Antibody Fv design against a Bacillota bacteriocin immunity protein

Target, a bacteriocin immunity protein from Bacillota (residues written without a prefix): MRNGGQLTSQEFEEIKMLACKAIRASNKKSAEPFIKRLDFMQKTLDIEPYKRNVLAELVSYVSAASGRVSDKEHWIGAVNQSLFKLEPSSEDIGEMI

Starting Fv (heavy chain H: and light chain L:, each numbered sequentially): VH: QVQLVQSGAEVKKPGASVKVSCKASGYTFTSSYIHWVRQAPGQGLEWMGYINPNDGGTSYHQNFKDRVTMTRDTSISTAYMELSRLRSDDTAVYYCARLRKYGSPFSPFDIWGQGTTVTVSS VL: DIVMSQSPSSLSASVGDRVTITCKSSQSLSLSNLIFSYLAWYQQKPGKSPKLLIYWGDMLRSGVPDRFSGSGSGTDFTLTISSLQPEDFATYYCQQYYRGPTFGQGTKLEIK

The two are predicted to dock like this:
């Protein structure tokens, strides 16, 4: 596996950028190219199985968070949790619920 | 239609207890946390704690930990907050608020109850 | 607790004015590996419960007029009303949800 099956910094930043653009798109149609690019990355990146599964979750949550949805605030929270699982940082994700 | 409906105003003496109810409708009660927030007259919002209606688990802010009990009855989709050993500075409007927990523990409060005025006076 | 400091405490403005309210947290609400900040803005009118306006730092809730916007990151956040309307007379609160929730002290907006 290239890079020990882990995402490179460039790959992770691209994933964040695509998720951000999809979520901020004015409607689902405008979000679709970014979601498709994420899905392509999920299927083709040379990454370990755990990271691949988390990226699949992320693609699903980004799709649910995109467009004019009634519970968008909730799905953005799910996206953030998946991003933390992909590349944990020394900063704790918030402790509350 | 999603809503949280709270019990009516209460007048209490110092040293007494009050129990406020919060009835949920229009959504699956166990799919969201219920938080309690109070607001003293002319003051800001103060978070008190939450209950997970699914398992009854709670977390209380340190300022209330010794005096607050949060419970729920899933058969009637109702959460309760009980505050004991009341003092005059517990006079406030008490709100329940929903925090969605689907897929994430980190959400803002999207639905609030109408508030319950509790007056503590001698 | 994460301390949330709002300014100003109150302000008066005319219909049509641009209004800016600031909120500062004692800790960063933005994580380097995440996209969105753990910050919300609420509007509260006298005798009413708070109403969610802005979530995740800058996302506008469905049904909220687009004259409301949020910006900022890290510890510094701003709520902007681009053209003040009579119905915007209210108190505004910021709130963090990175840890146990805490609120700013509020900003009372009065219409001249």
């Amino acid at each position: 596996m290239r890079n020990g099956g882990q995402l490179t910094s460039q790959e992770f930043e691209e994933i964040k950028m695509l998720a951000c653009k999809a979520i901020r798109a004015s409607n689902k149609k405008s979000a679709e190219p970014f979601i498709k690019r994420l899905d392509f990355m999920q299927k083709t990146l040379d990454i370990e199985p755990y990271k691949r599964n988390v990226l699949a979750e992320l693609v699903s949550y980004v799709s649910a968070a995109s467009g004019r949805v009634s519970d968008k605030e909730h799905w953005i929270g799910a996206v953030n949790q998946s991003l933390f699982k992909l590349e944990p940082s020394s900063e704790d994700i918030g402790e509350m619920i | 239609q999603v809503q949280l409906v709270q019990s009516g105003a209460e007048v209490k003496k110092p040293g007494a207890s009050v129990k406020v109810s919060c009835k949920a409708s229009g959504y699956t009660f166990t799919s969201s946390y219920i938080h309690w927030v109070r607001q003293a007259p002319g003051q800001g919002l103060e978070w008190m704690g939450y209950i997970n209606p699914n398992d009854g688990g709670t977390s209380y802010h340190q300022n209330f930990k010794d005096r607050v009990t949060m419970t729920r009855d899933t058969s009637i989709s109702t959460a309760y907050m009980e505050l004991s050993r009341l003092r005059s500075d517990d006079t406030a409007v008490y709100y329940c608020a929903r925090l969605r927990k689907y897929g994430s523990p980190f959400s803002p409060f999207d639905i609030w109850g109408q508030g319950t005025t509790v007056t503590v006076s001698s | 607790d994460i301390v949330m400091s709002q300014s100003p405490s109150s302000l008066s403005a005319s219909v049509g004015d641009r209004v800016t309210i600031t909120c500062k947290s004692s800790q960063s609400l933005s994580l380097s590996n995440l996209i969105f900040s753990y910050l919300a803005w609420y509007q509260q009118k006298p005798g009413k419960s708070p109403k969610l306006l802005i979530y995740w730092g800058d996302m506008l809730r469905s049904g909220v007029p687009d004259r409301f916007s949020g910006s900022g990151s890290g510890t510094d956040f701003t709520l902007t009303i681009s053209s003040l309307q009579p119905e915007d007379f209210a108190t505004y609160y910021c709130q963090q949800y990175y840890r146990g929730p805490t609120f700013g002290q509020g900003t009372k907006l009065e219409i001249k």

All structures and binding outcomes here come from a structure prediction model and are not measurements.

1. The first trial combines L:R61->K and L:Y98->R. L:R61 in CDR-L2 has no stable contact, while L:Y98 in CDR-L3 lies along D92, I93 and G94 and hydrogen bonds to the backbone of D92 and E95. Predicted affinity increases, and this variant becomes the current lead. L:K61 forms a salt bridge with E73 and bonds to the S70 backbone, and L:R98 pairs with D92 and bonds to the D92 and G94 backbone. Matching these acidic residues probably helps, though neither mutation is tested alone.

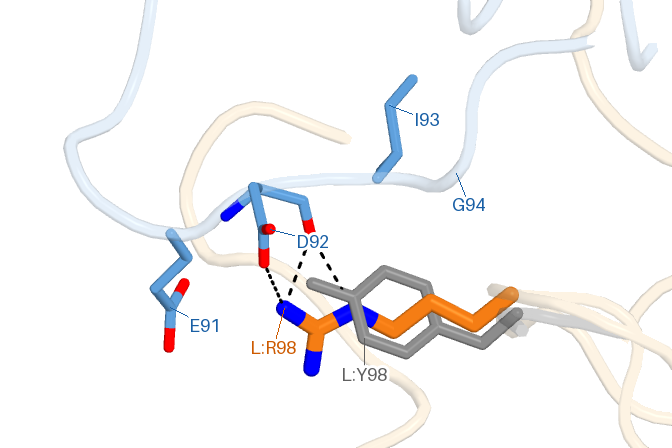
L:Y98->R beside E91, D92, I93 and G94, with the old side chain gray, the new one orange and target residues blue. In every panel, a dashed line is a polar contact in that particular model; the description keeps to bonds found in a majority of the models.

2. H:G57->K changes a CDR-H2 residue that grazes I97, and H:R100->I changes a CDR-H3 residue that bridges to D71 and rests on H74. The variant is predicted to bind worse and is dropped. H:K57 finds no partner, and H:I100 keeps only H74. Losing the D71 salt bridge is a likely cost, though contacts with M96 and L83 also disappear elsewhere.

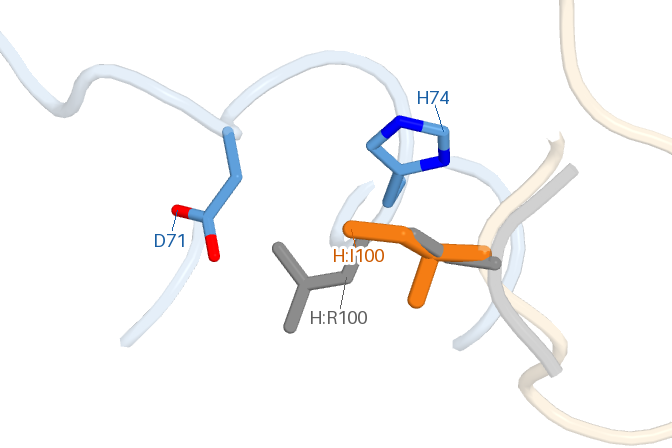
H:R100->I beside D71 and H74.

3. H:S107->G alters a CDR-H3 residue with no lasting target contact. The mutation is predicted to be helpful and joins the current lead. The glycine makes no contact either, but H:G103 gains a backbone hydrogen bond to Q81, while H:Y33 and H:Y50 release the target's C-terminal tail. Glycine may let the loop settle differently against the helix carrying Q81.

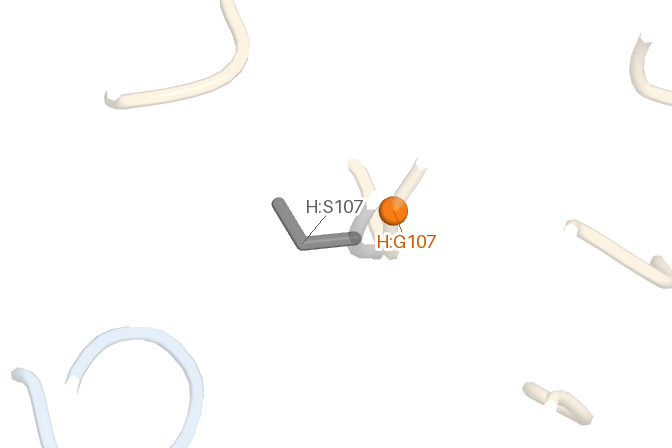
H:S107->G, with no target residue near enough to draw.

4. This trial pairs H:F106->I with L:S62->T. H:F106 in CDR-H3 has no regular contact at this stage, and L:S62 in CDR-L2 brushes V69 and S70. Predicted affinity is lower, so neither is kept. H:I106 stays free of the target, and L:T62 adds a hydrogen bond to the V69 backbone. These contacts do not explain the decline.

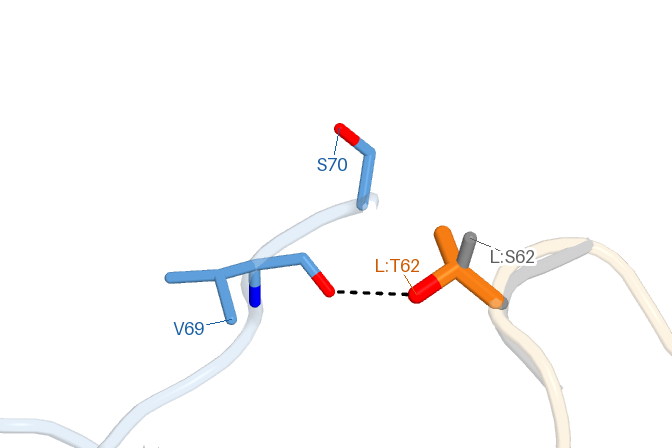
L:S62->T beside V69 and S70.

5. L:F36->Q and L:W56->H replace aromatic residues in CDR-L1 and CDR-L2. L:F36 sits on I23 and I76 and makes a backbone hydrogen bond to N80, while L:W56 covers E73, I76 and G77 and bonds to the E73 backbone. Predicted affinity decreases sharply, and the current lead stands. The model cannot place the variant reliably, so its contacts are unknown. Smaller, more polar side chains probably cover the hydrophobic patch around I76 poorly.

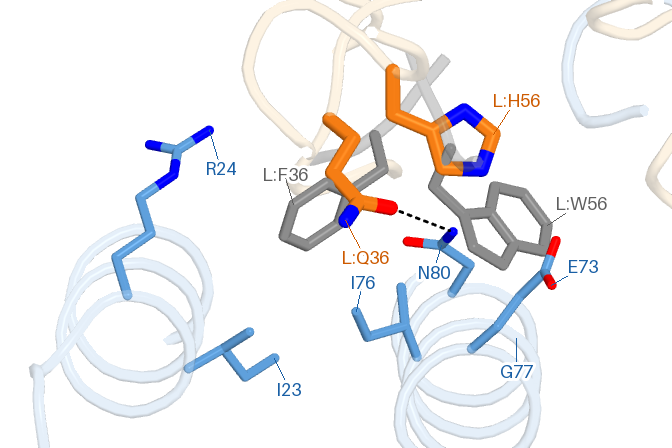
L:F36->Q and L:W56->H with I23, R24, E73, I76, G77 and N80.

6. H:G103->L adds a side chain to the CDR-H3 glycine that makes a backbone hydrogen bond to Q81. It is predicted to be harmful and is discarded. The leucine leans on Q81 in place of that bond, H:Y102 leaves A78, and L:K61 loses its packing against E73. The loop seems to need glycine's small size or flexibility here.

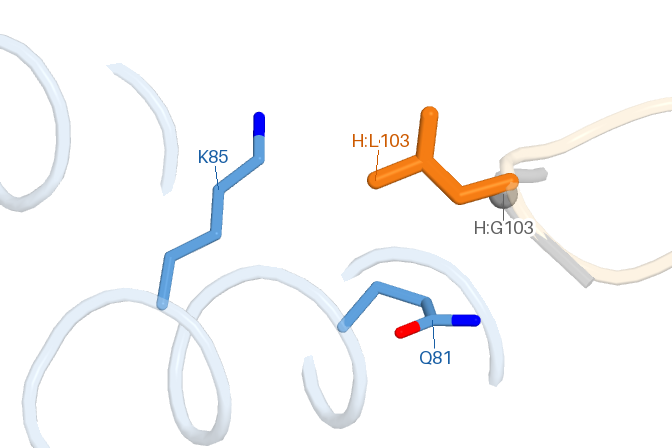
H:G103->L beside Q81 and K85.

7. Next come L:N33->K and L:M59->F. L:N33 in CDR-L1 touches F12 and bonds to the E87 backbone, and L:M59 in CDR-L2 lies against K72 and I76. Predicted affinity is about the same, and the current lead stays. L:K33 keeps F12 but loses the bond, while L:F59 extends its reach to I23 and R24. The extra packing may offset the lost bond, or neither may matter much.

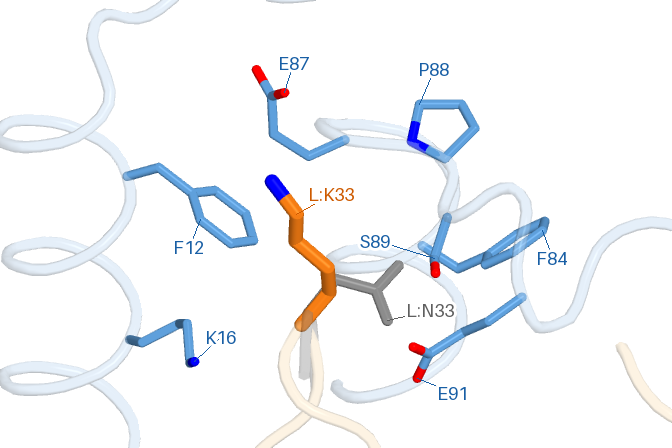
L:N33->K with nearby residues including F12, K16, F84 and E87.

8. H:S104->W accompanies L:I35->D. H:S104 in CDR-H3 only skims Q81, whereas L:I35 in CDR-L1 nestles among K16, A19, C20 and L83. The variant is predicted to bind better, and both mutations carry forward. H:W104 meets I97, and L:D35 keeps C20 while forming a salt bridge and a backbone hydrogen bond with R24. CDR-L1 trades its E91 contact for others, with L:L31 reaching N80 and L:N33 reaching K16 and L83. Charge pairing with R24 plausibly favors this arrangement, but this trial alone cannot separate the mutations.

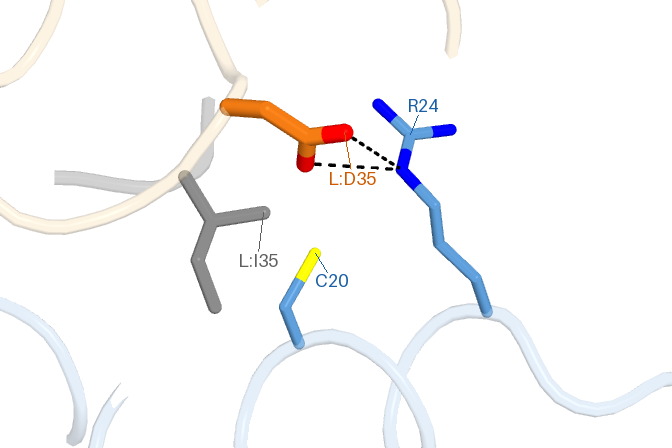
L:I35->D beside C20 and R24, with the old binder laid onto the new pose.

9. H:P53->S changes a CDR-H2 residue without a stable contact, and H:Y102->G removes a CDR-H3 ring lying over G77, A78 and Q81. The pair is predicted to be harmless but brings no gain and is not adopted. H:G102 makes only glancing contacts, while H:W104 picks up Q81 and F84. The tyrosine ring appears dispensable, perhaps because the tryptophan compensates.

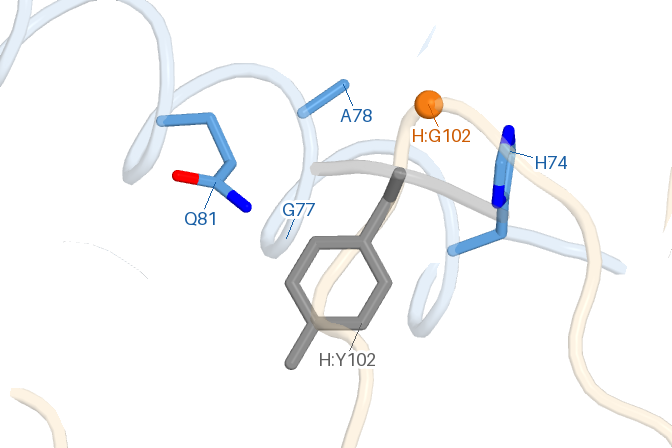
H:Y102->G beside H74, G77, A78 and Q81.

10. The mutations are H:D110->E and L:L34->N. H:D110 in CDR-H3 sits near the similarly charged E73, and L:L34 in CDR-L1 fits against C20, N80 and L83. Predicted affinity is far lower, and both are rejected. The pose shifts, L:N34 holds no contact, and its neighbors let go of F12, K16 and N80. H:E110 remains near E73. Loss of a hydrophobic anchor is the likelier cause, although the longer acid could add repulsion.

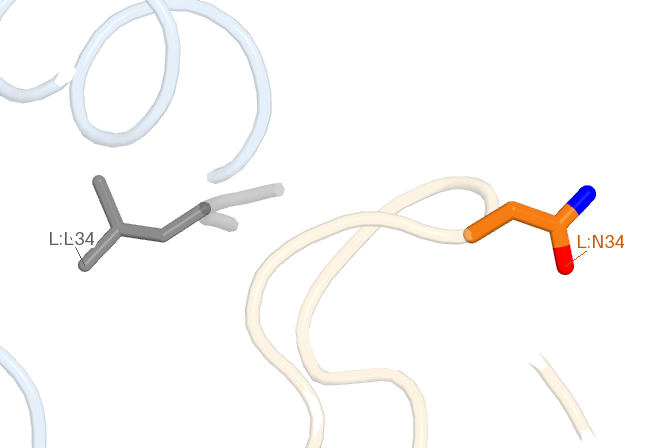
L:L34->N with the old binder laid onto the new pose and no target residue near enough to draw.

11. H:Y102->H is tried with L:K61->N. The tyrosine covers G77, A78 and Q81, and the lysine holds E73 and the S70 backbone. This variant is predicted to bind much worse and is set aside. No dependable pose emerges to show new contacts. Since H:102 tolerates glycine in trial 9, the missing charge opposite E73 is the stronger suspect, but histidine may carry its own cost.

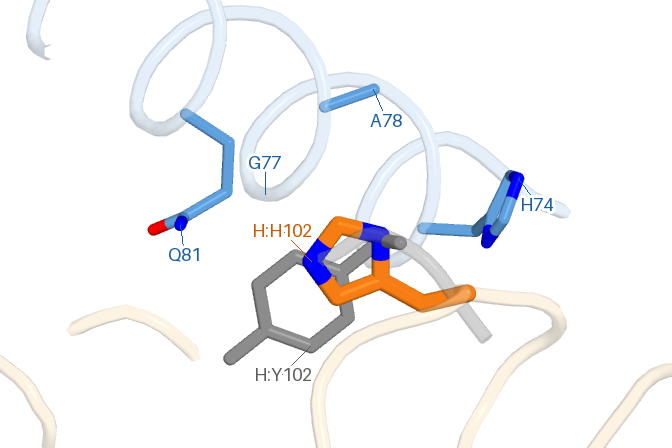
H:Y102->H near H74, G77, A78 and Q81, with the variant laid onto the earlier design's pose.

12. L:S62->N replaces a serine that now rests against S70. Predicted affinity is essentially unchanged, so the serine stays. Asparagine only grazes V69 and S70, which suggests that this peripheral contact contributes little.

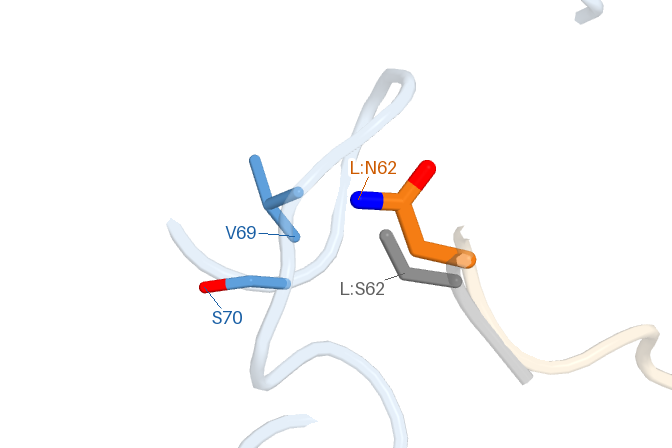
L:S62->N beside V69 and S70.

13. H:W104->S restores the starting residue where tryptophan touches I97. The reversal is predicted to be harmless, and the current lead retains tryptophan. Serine just skims Q81. The I97 contact therefore looks optional, and L:I35->D probably accounts for the gain in trial 8.

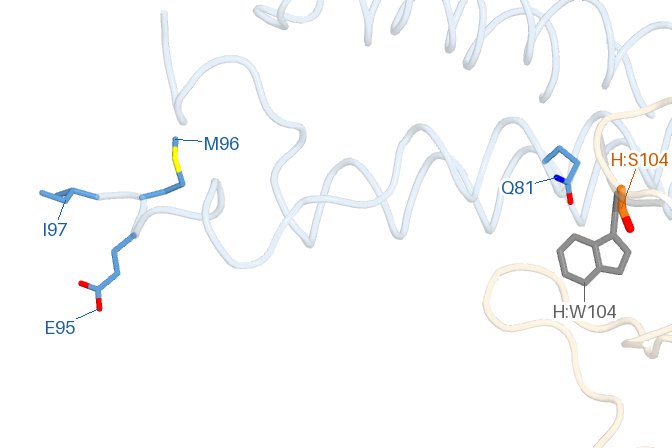
H:W104->S beside Q81, E95, M96 and I97.

14. H:Y102->D comes with the framework mutation L:Y55->L. H:Y102 lies over G77, A78 and Q81, and L:Y55 presses against K72 and E73. Together they are predicted to be very harmful, and neither is retained. H:D102 hydrogen bonds to H74, and L:L55 keeps E73 but loses K72. Removal of the L:55 ring may be the main cost, though a new acid near D71 and E73 could also be unfavorable.

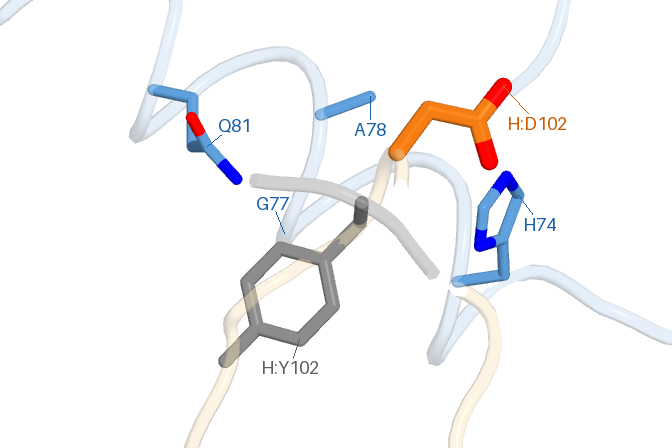
H:Y102->D beside H74, G77, A78 and Q81.

15. H:G103->Y and L:S62->R change the glycine bonded to Q81 and the serine touching S70. A large decrease in predicted affinity leaves the current lead in place. In a shifted pose, H:Y103 meets E73 and G77 instead of Q81, L:R62 still touches S70, and CDR-L1 loses contacts with F12 and N80. As in trial 6, bulk at H:103 probably disturbs the fit, although the arginine may contribute.

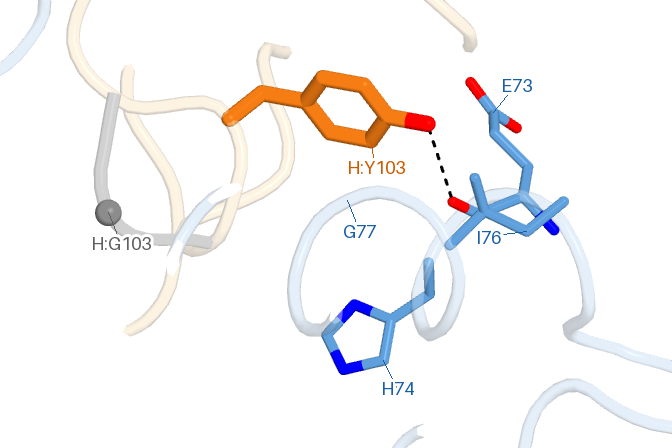
H:G103->Y near E73, H74, I76 and G77, with the old binder laid onto the new pose.

16. L:S32->N and L:N33->F alter neighbors in CDR-L1. L:S32 lightly brushes K16, F84 and E95, while L:N33 contacts F12, K16 and L83 and hydrogen bonds to E87. The variant is predicted to bind about as well as the current lead and does not replace it. L:N32 reaches F84, and L:F33 spreads over F12, K16, L83, F84 and E87. Broader packing may simply balance the lost hydrogen bond.

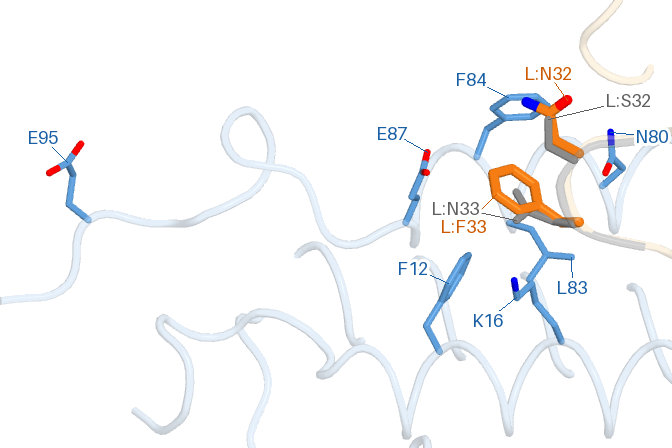
L:N33->F and L:S32->N with nearby residues including F12, K16, L83, F84 and E87.

17. H:Y102->N is combined with L:D35->W. The tyrosine rests on G77, A78 and Q81, and the aspartate touches C20 and pairs with R24. Predicted affinity decreases, and the variant is dropped. H:N102 keeps G77 and A78 and bonds to the H74 backbone, while L:W35 lies on M17 and C20 without engaging R24. In line with trial 8, hydrophobic packing at L:35 seems a poor substitute for the salt bridge, though the mutation is not isolated.

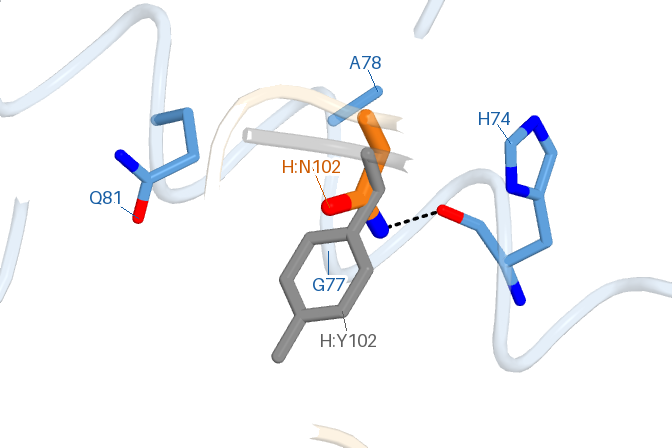
H:Y102->N beside H74, G77, A78 and Q81.

18. L:Y55->I and L:W56->Y change adjacent aromatics. L:Y55 contacts K72 and E73, and L:W56 covers E73, I76 and G77 and bonds to the E73 backbone. Predicted affinity is much lower, so neither is kept. L:I55 touches the same residues as before, L:Y56 bonds to the G77 backbone instead, and H:Y102 and H:G103 lose Q81. The original rings may help seat the neighboring CDR-H3 on this helix, but their separate roles are unresolved.

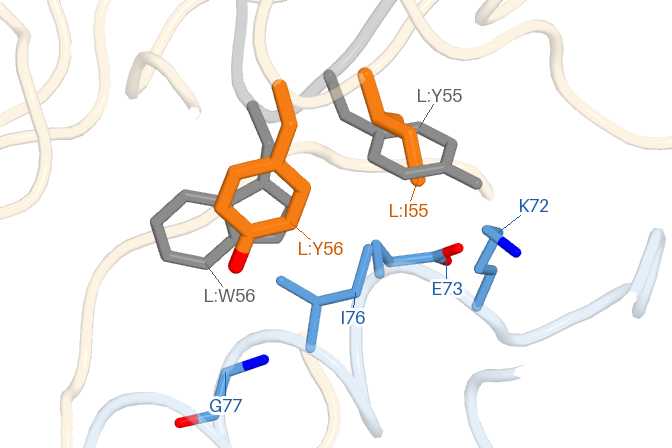
L:W56->Y and L:Y55->I beside K72, E73, I76 and G77.

The best design is the lead from trial 8, carrying L:R61->K, L:Y98->R, H:S107->G, H:S104->W and L:I35->D. Its predicted affinity is far higher than that of the starting Fv, and its interface is modelled with confidence.

Final Fv: VH: QVQLVQSGAEVKKPGASVKVSCKASGYTFTSSYIHWVRQAPGQGLEWMGYINPNDGGTSYHQNFKDRVTMTRDTSISTAYMELSRLRSDDTAVYYCARLRKYGWPFGPFDIWGQGTTVTVSS VL: DIVMSQSPSSLSASVGDRVTITCKSSQSLSLSNLDFSYLAWYQQKPGKSPKLLIYWGDMLKSGVPDRFSGSGSGTDFTLTISSLQPEDFATYYCQQYRRGPTFGQGTKLEIK

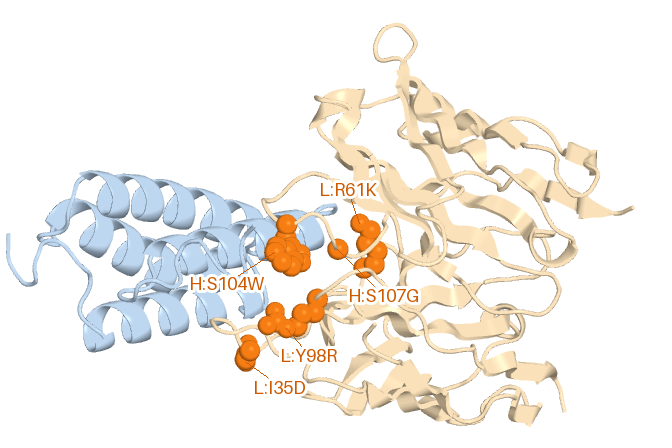
The final complex, with the target pale blue, the binder pale orange and side chains that differ from the start as orange spheres.

Against this target, the predictions favor an interface carried mainly by CDR-L1 and CDR-L2, with a hydrophobic center and matched charges around it. The center takes leucine at L:34 against C20 and L83, phenylalanine at L:36 over I23 and I76, and tyrosine at L:55 and tryptophan at L:56 along the helix from K72 to G77. Around it, the favored charges are aspartates at L:35 and L:58 for R24, lysine at L:61 for E73, and arginine at H:100 for D71. L:R98 has no steady contact in the final model, so its value is uncertain. In CDR-H3, glycines at H:103 and H:107 appear to support the backbone approach to Q81.

The predictions disfavor bulk at H:103, smaller or more polar replacements in the center, and removal of the salt bridges, although much of this evidence comes from paired mutations. Extra aromatic packing at L:33, L:59 or H:104 is tolerated but brings no clear predicted gain.